# Substitutions in a nanobody designed against ribosome-binding factor A

The target is ribosome-binding factor A from Acholeplasmataceae: MSISLERLQSLFLRELAVIVNKDRKIKGQMYFNITEVRITKDRSIATIFYTILSDEKEDLERANEILNSLNKQIRLELSKKVRDIRRMPELKFKYDDTLAYGNKIDKILKELNTKTE

The starting nanobody, numbered sequentially along its chain: EVQLVESGGGLVQPGGSLRLSCAASGRTGGLDVMAWYRQAPGKGRELVAGIINGGYTRYADSVKGRFTISRDNAKNTLYLQMNSLRPEDTAVYYCAAAEVDYDSSGDYIPGDVDYWGQGTLVTVSS

Co-folded model of the target and the binder:
Amino acid sequence: MSISLERLQSLFLRELAVIVNKDRKIKGQMYFNITEVRITKDRSIATIFYTILSDEKEDLERANEILNSLNKQIRLELSKKVRDIRRMPELKFKYDDTLAYGNKIDKILKELNTKTE
Amino acid sequence: EVQLVESGGGLVQPGGSLRLSCAASGRTGGLDVMAWYRQAPGKGRELVAGIINGGYTRYADSVKGRFTISRDNAKNTLYLQMNSLRPEDTAVYYCAAAEVDYDSSGDYIPGDVDYWGQGTLVTVSS
Repeated sequence: MSISLERLQSLFLRELAVIVNKDRKIKGQMYFNITEVRITKDRSIATIFYTILSDEKEDLERANEILNSLNKQIRLELSKKVRDIRRMPELKFKYDDTLAYGNKIDKILKELNTKTE
Repeated sequence: EVQLVESGGGLVQPGGSLRLSCAASGRTGGLDVMAWYRQAPGKGRELVAGIINGGYTRYADSVKGRFTISRDNAKNTLYLQMNSLRPEDTAVYYCAAAEVDYDSSGDYIPGDVDYWGQGTLVTVSS
């Protein structure tokens, strides 16, 4: 019986929060707050949204470099924790820009077709 | 199939309050966005308020500060608390829900409202 996308996204969020912040190569460098996981309908890609405790450009660039350099390792650790899926998605880490997120809800609501059929 | 059933409409005096409810039933998993729309006589259907997973909300300018949208995921119920009601709020209020798809960059792929309720009439008149 396959896990729903909603449940898989929730499971990834919980497990990745632990994996990223307890990793020895990350610990002491930066704290990552995982805010959302979005998985494509075909389950091929998981986009992992995160924030850090700084809004400085240098820290944002460093956060991106850290997560990208450890992407394969993080994905491997996740696969050990999430065993009952046919395919582990590719992971893409993306900074959670509050403005971009607010634009998402505006776009969703403005673009919904409201015609009754 | 998902079914949306609105309740809580009625006749109220200007300045009054109403709380609308929308009970979702059926296969409600994956309803990523829910919203209230309204349609006044002779006008098109307009967004009143929306909420997405994560609790982020959006309100039409005409209702900001007066209306509050909320969602109880355990009960699969969407609410609209309407305070300080005005005659121009008179309309049929519709509950709407949609599933959201994401592209490879994690961005929303535009789509249609998947489910509509039957509507509940709110009349604000002295």

All structures and binding effects described here are computed, not measured.

## I52F, R58S, S105T and G106P

Combining I52F and R58S in CDR2 with S105T and G106P in CDR3 is predicted to be damaging. The mutant loses a positive charge and probably stiffens CDR3, but neither it nor the starting design can be placed reliably on the target, so no contacts explain the result. The starting design remains the reference.

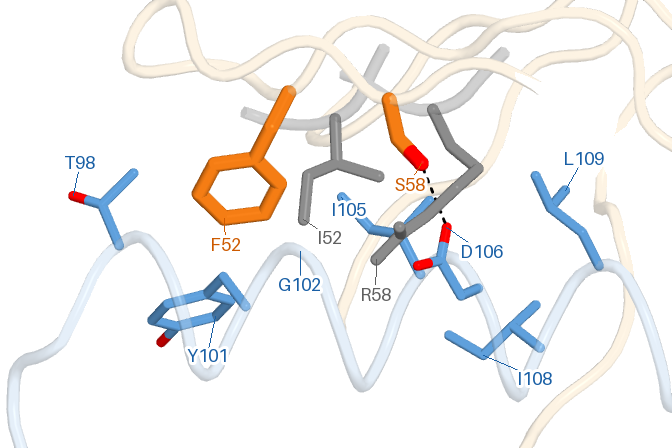
I52F and R58S near target Y101, I105, D106 and L109, with old side chains gray, new ones orange and target residues blue. Throughout, dashed lines are the polar contacts of just the one model drawn; the text follows the consensus of the predictions, so the two can differ.

## R58W

R58W is predicted to be neutral. An indole replaces a charged group in CDR2, yet the binding mode stays unresolved, which tells us little about this position. The substitution is not kept.

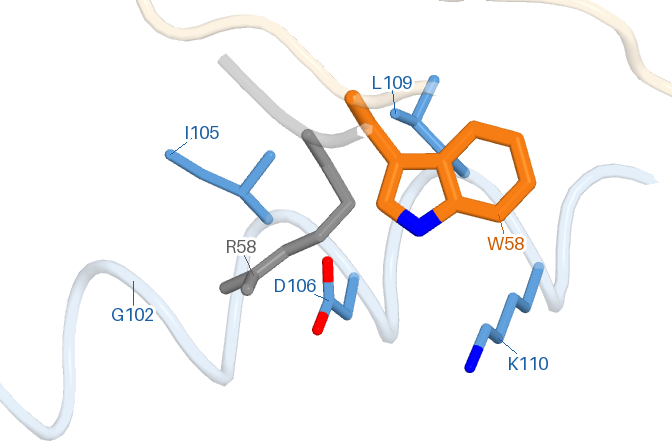
R58W with target I105, D106, L109 and K110.

## S105D and D114A

The CDR3 pair S105D and D114A gives a predicted gain and becomes the reference. A defined complex now emerges, in which binder D105 forms a salt bridge with target K92 and a backbone hydrogen bond to target K94, both strand residues. Binder A114 grazes target L112, K115 and E117. A carboxylate suits the lysines, while removing one near target E117 may ease repulsion; either change could be responsible.

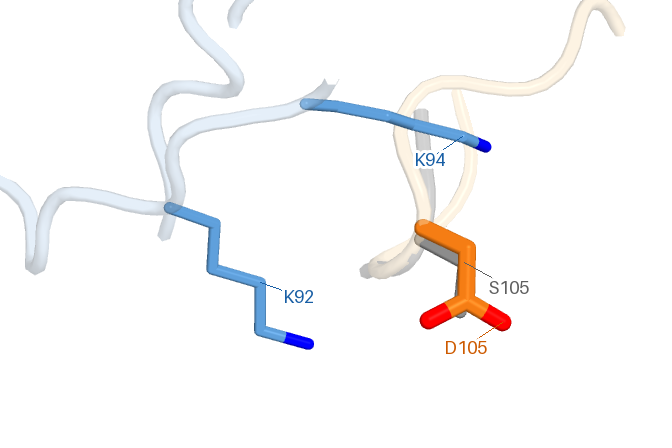
S105D beside target K92 and K94.

## G30Y and V113W

A predicted loss follows from G30Y in CDR1 with V113W in CDR3. In the reference, binder G30 only brushes target E6, and binder V113 has no consistent partner. With two aromatics added, the placement becomes uncertain, perhaps because their bulk disturbs the loops.

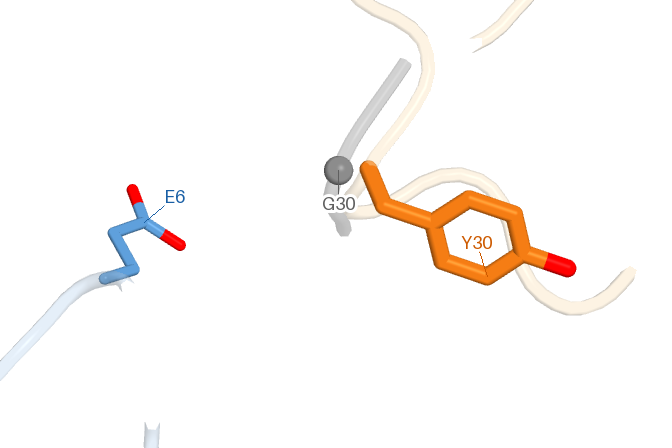
G30Y near target E6.

## G30S, G111K, D112I and A114D

Together, G30S, G111K, D112I and A114D are predicted to be severely deleterious. No dependable complex remains. D112I removes the carboxylate that pairs with target K41, and G111K puts a positive charge where the binder backbone hydrogen-bonds to target K115. Both look unsuited to these basic loop residues, although the serine at 30 and the restored aspartate at 114 may contribute.

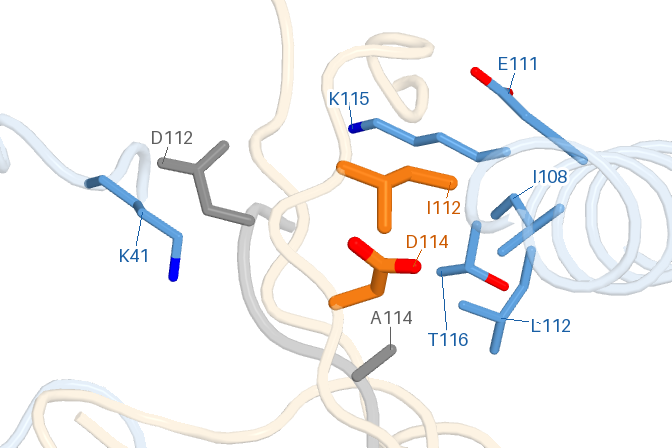
A114D and D112I with target K41, L112 and K115.

## G30R

On its own, G30R is predicted to be advantageous, and it is carried forward. The CDR1 arginine makes only glancing contact with target E6, as the glycine does. Longer-range attraction to that glutamate is conceivable, but no salt bridge appears and the contacts do not account for the gain.

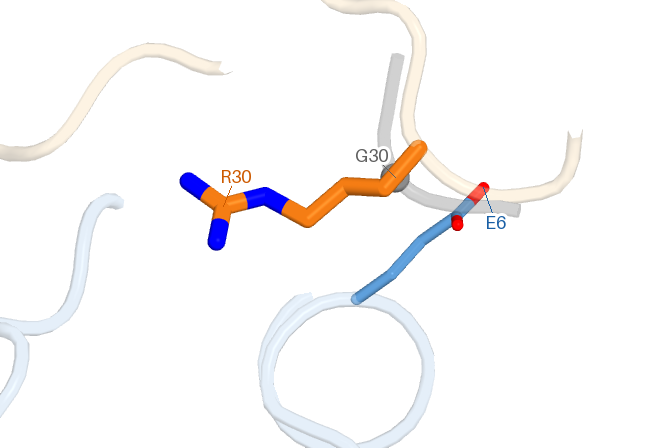
G30R near target E6.

## G50V, V100K, Y108W and G111D

The mutant carrying G50V, V100K, Y108W and G111D shows a large predicted loss. In the reference, binder V100 and Y108 rest against I108 on the target helix, and the tyrosine also hydrogen-bonds to target R38. Lysine brings charge into that apolar contact, tryptophan lacks the hydroxyl, and replacing the glycines may crowd target L109 and K115. Any of these could explain why the mutant has no settled position.

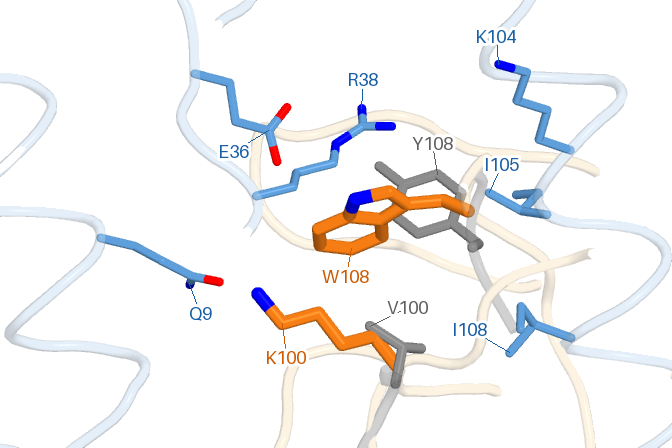
Y108W and V100K overlaid on the reference pose, with target E36, R38, K104 and I108.

## V33Y and Y56W

V33Y in CDR1 with Y56W in CDR2 is predicted to be strongly damaging. Both original side chains lie against the target helix, binder V33 at target I108 and binder Y56 at target Y101. Enlarging both leaves the complex poorly defined, suggesting limited room at one or both sites.

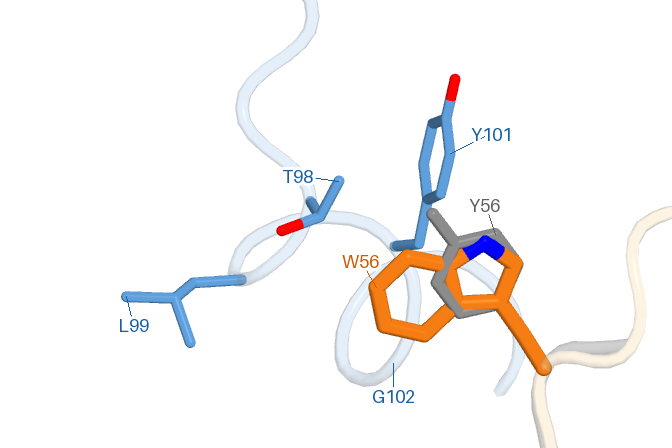
Y56W overlaid on the reference pose, near target T98, Y101 and G102.

## R58F, G106R, D107E and D112E

R58F, G106R, D107E and D112E bring a heavy predicted loss. Binder R58 normally runs along target G102, I105 and L109 and forms a salt bridge with target D106, which phenylalanine cannot do. G106R adds a positive charge where the backbone bonds to target R38. The glutamates keep their charge but lengthen the side chains pairing with target K94 and K104 (binder 107) and target K41 (binder 112). With no reliable model of the mutant complex, these remain candidate causes.

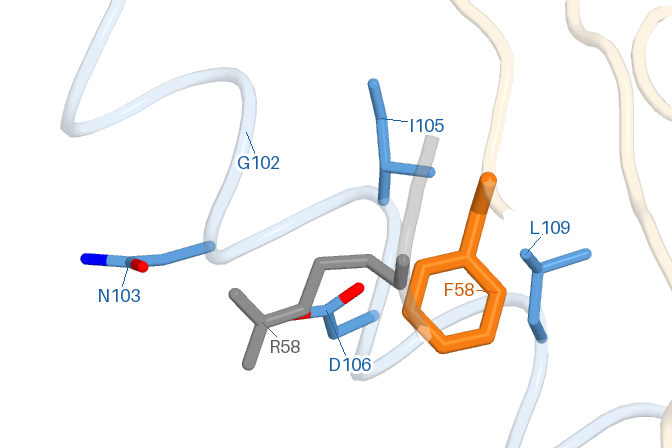
R58F with target G102, I105, D106 and L109.

## S104N, D105E, I109V and G111Y

The CDR3 set S104N, D105E, I109V and G111Y is predicted to be highly deleterious. Its orientation on the target is unclear. Three substitutions are chemically mild, but binder S104 and D105 make backbone hydrogen bonds to target K92 and K94, where geometry may matter. Binder I109 hardly reaches target I108, while G111Y could distort the backbone that meets target K115.

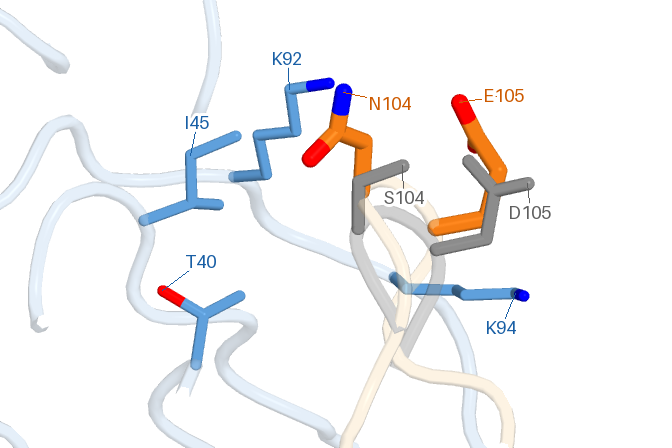
S104N and D105E with target T40, I45, K92 and K94.

## S104Y

S104Y alone is predicted to be tolerated, with no net gain, so the reference stands. The tyrosine keeps the backbone bond to target K92, lays its ring against target T40 and I45, and hydrogen-bonds to target D42. Elsewhere, binder W116 gains a hydrogen bond to the backbone of target K115, but binder V33 loses its contact with target I108, which may offset the additions.

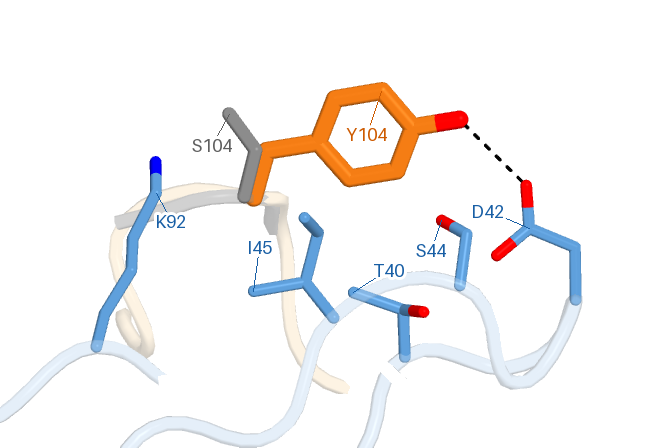
S104Y among target T40, D42, I45 and K92.

## Y56S and Y102I

Pairing Y56S with Y102I is predicted to be deleterious. Serine only skims target Y101 and I105, giving up the ring's packing against the former. Binder I102 keeps the contact with target R38 and also reaches T47 and F49 on the target's strands.

The surroundings shift too. Binder V100 gains a backbone bond to target R38, binder G106 switches its bond from target R38 to K94, and binder D101 pairs with target K41. Binder D105 loses its salt bridge to target K92, and binder A98 leaves target L112. The missing ring at 56 is a plausible culprit, but it is not tested alone.

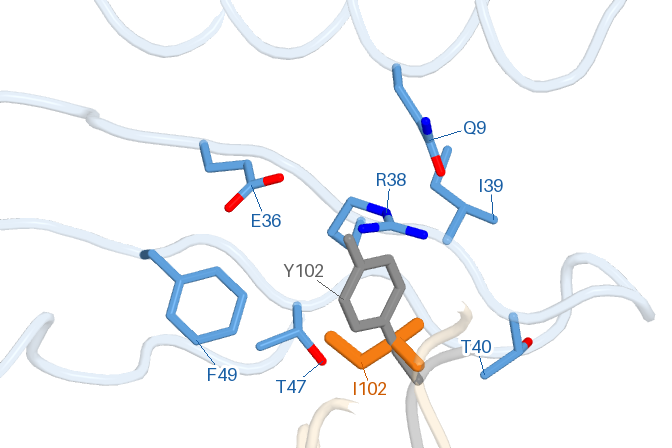
Y102I with target R38, T47 and F49.

## Y102Q and G106Q

For Y102Q with G106Q, the predicted loss is large. Both reference residues engage target R38, binder Y102 through packing and binder G106 through its backbone. Glutamine offers less apolar surface at the first site and less backbone freedom at the second, which may be why a clear binding mode disappears.

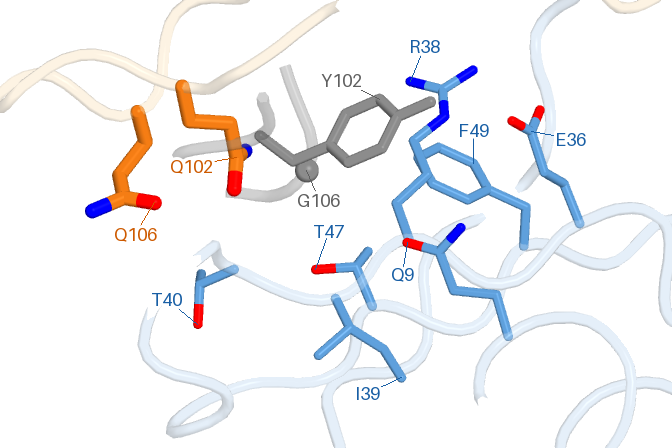
Y102Q and G106Q overlaid on the reference pose, near target R38, T40 and F49.

## Y56L, V100L, Y102E and D105F

Y56L, V100L, Y102E and D105F are together predicted to be very damaging. The nanobody can no longer be positioned with confidence. D105F removes the charge facing target K92, and the leucines reshape the surfaces meeting target Y101 and I108. A glutamate at binder 102 might seem a good partner for target R38, but it does not rescue this combination.

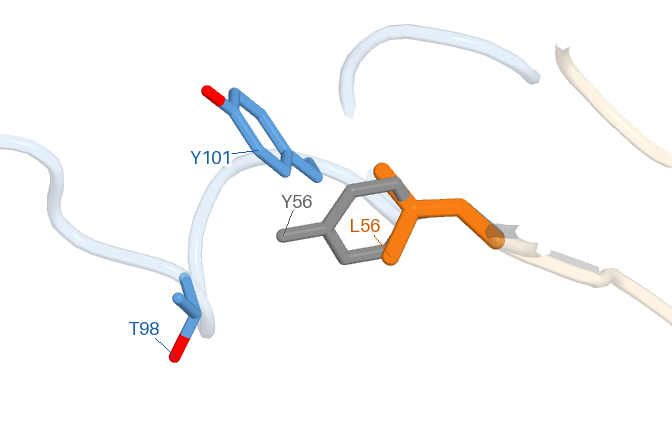
Y56L overlaid on the reference pose, beside target T98 and Y101.

## I52Y and Y56L

The CDR2 substitutions I52Y and Y56L produce a steep predicted loss. Binder Y52 retains the contact with target I105, adds target Y101 and hydrogen-bonds to target R38. Binder L56 still meets target Y101 and adds I105, while binder R58 and W116 gain hydrogen bonds to the target backbone. Nothing in these contacts explains the loss, a reminder that a busier interface need not be a better one.

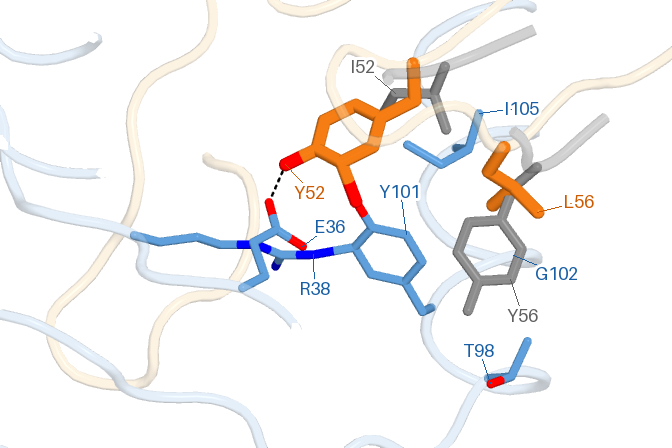
Y56L and I52Y with target R38, Y101 and I105.

## P110E and A114D

P110E with A114D is predicted to be sharply deleterious, and no trustworthy complex results. Binder P110 sits against target I108 and E111, so glutamate would put a negative charge beside an apolar side chain and another acid. Binder A114 lightly contacts target L112 and K115, and returning it to aspartate may also cost something.

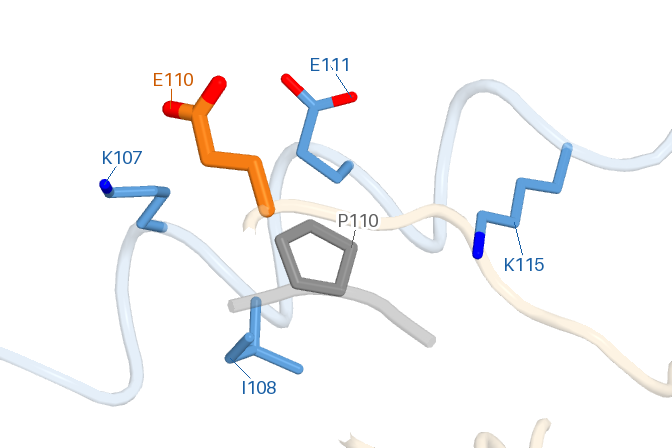
P110E overlaid on the reference pose, with target I108, E111 and K115.

## I52W, Y102I, S104Y and P110V

The combination of I52W, Y102I, S104Y and P110V is predicted to be beneficial and becomes the reference. Along the helix, binder W52 extends its contact from target I105 to I108. Binder V110 keeps target I108 and E111, adds target L112 and K115, and forms a backbone hydrogen bond to target E111, plausibly using the amide hydrogen that proline lacks.

Across the strands and adjoining loop, binder I102 covers target R38, I39, T40 and F49, while binder Y104 again engages target T40, D42 and I45. Binder V100 gains a backbone bond to target R38, binder G106 trades target R38 for K94, and binder Y108 hydrogen-bonds to target E36. The binder's D105 salt bridge and A98 packing are lost. Since S104Y alone is predicted to be neutral and Y102I also occurs in a losing mutant, the credit belongs to the set.

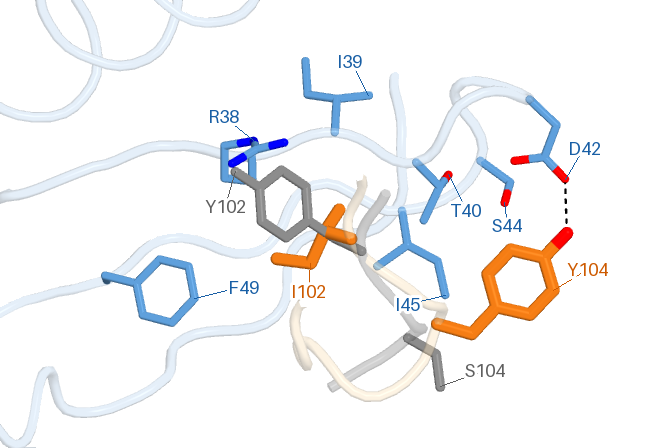
Y102I and S104Y with target R38, T40, D42, I45 and F49.

## The resulting design

The best design carries G30R, I52W, Y102I, S104Y, S105D, P110V and D114A. It represents a large predicted gain over the start, with moderate confidence in the modelled interface.

Its sequence: EVQLVESGGGLVQPGGSLRLSCAASGRTGRLDVMAWYRQAPGKGRELVAGIWNGGYTRYADSVKGRFTISRDNAKNTLYLQMNSLRPEDTAVYYCAAAEVDIDYDGDYIVGDVAYWGQGTLVTVSS

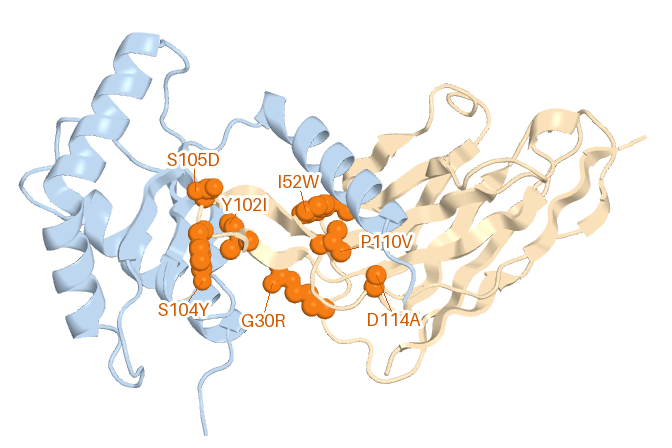
The final complex, with the target pale blue, the binder pale orange and side chains that differ from the start as orange spheres.

## What this target wants from a binder

The predictions favor apolar and aromatic cover for the target helix at Y101, I105, I108, L109 and L112. Binder V33, W52, Y56, V100, Y108 and V110 supply it, helped by framework Y37, L47 and W116. Binder R58 adds both packing and a positive charge for target D106, and framework R45 hydrogen-bonds to target N113 and K115.

On the strands and loops, they favor a CDR3 with a hydrophobic side chain at 102, and they accommodate tyrosine at 104. Binder aspartates 107 and 112 pair with target K94 and K41, respectively. Aspartate also stays at binder 105, although it ends up bonding through its backbone, as do the binder's glycines at 106 and 111. Arginine is preferred at binder 30 for no clear structural reason.

The cautions are less certain, because each comes from mutants with several substitutions. The predictions argue against replacing binder Y56 or those two glycines, putting polar side chains at 102, introducing charge at 100, 110 or 114, and stripping the acids that face the target's lysines.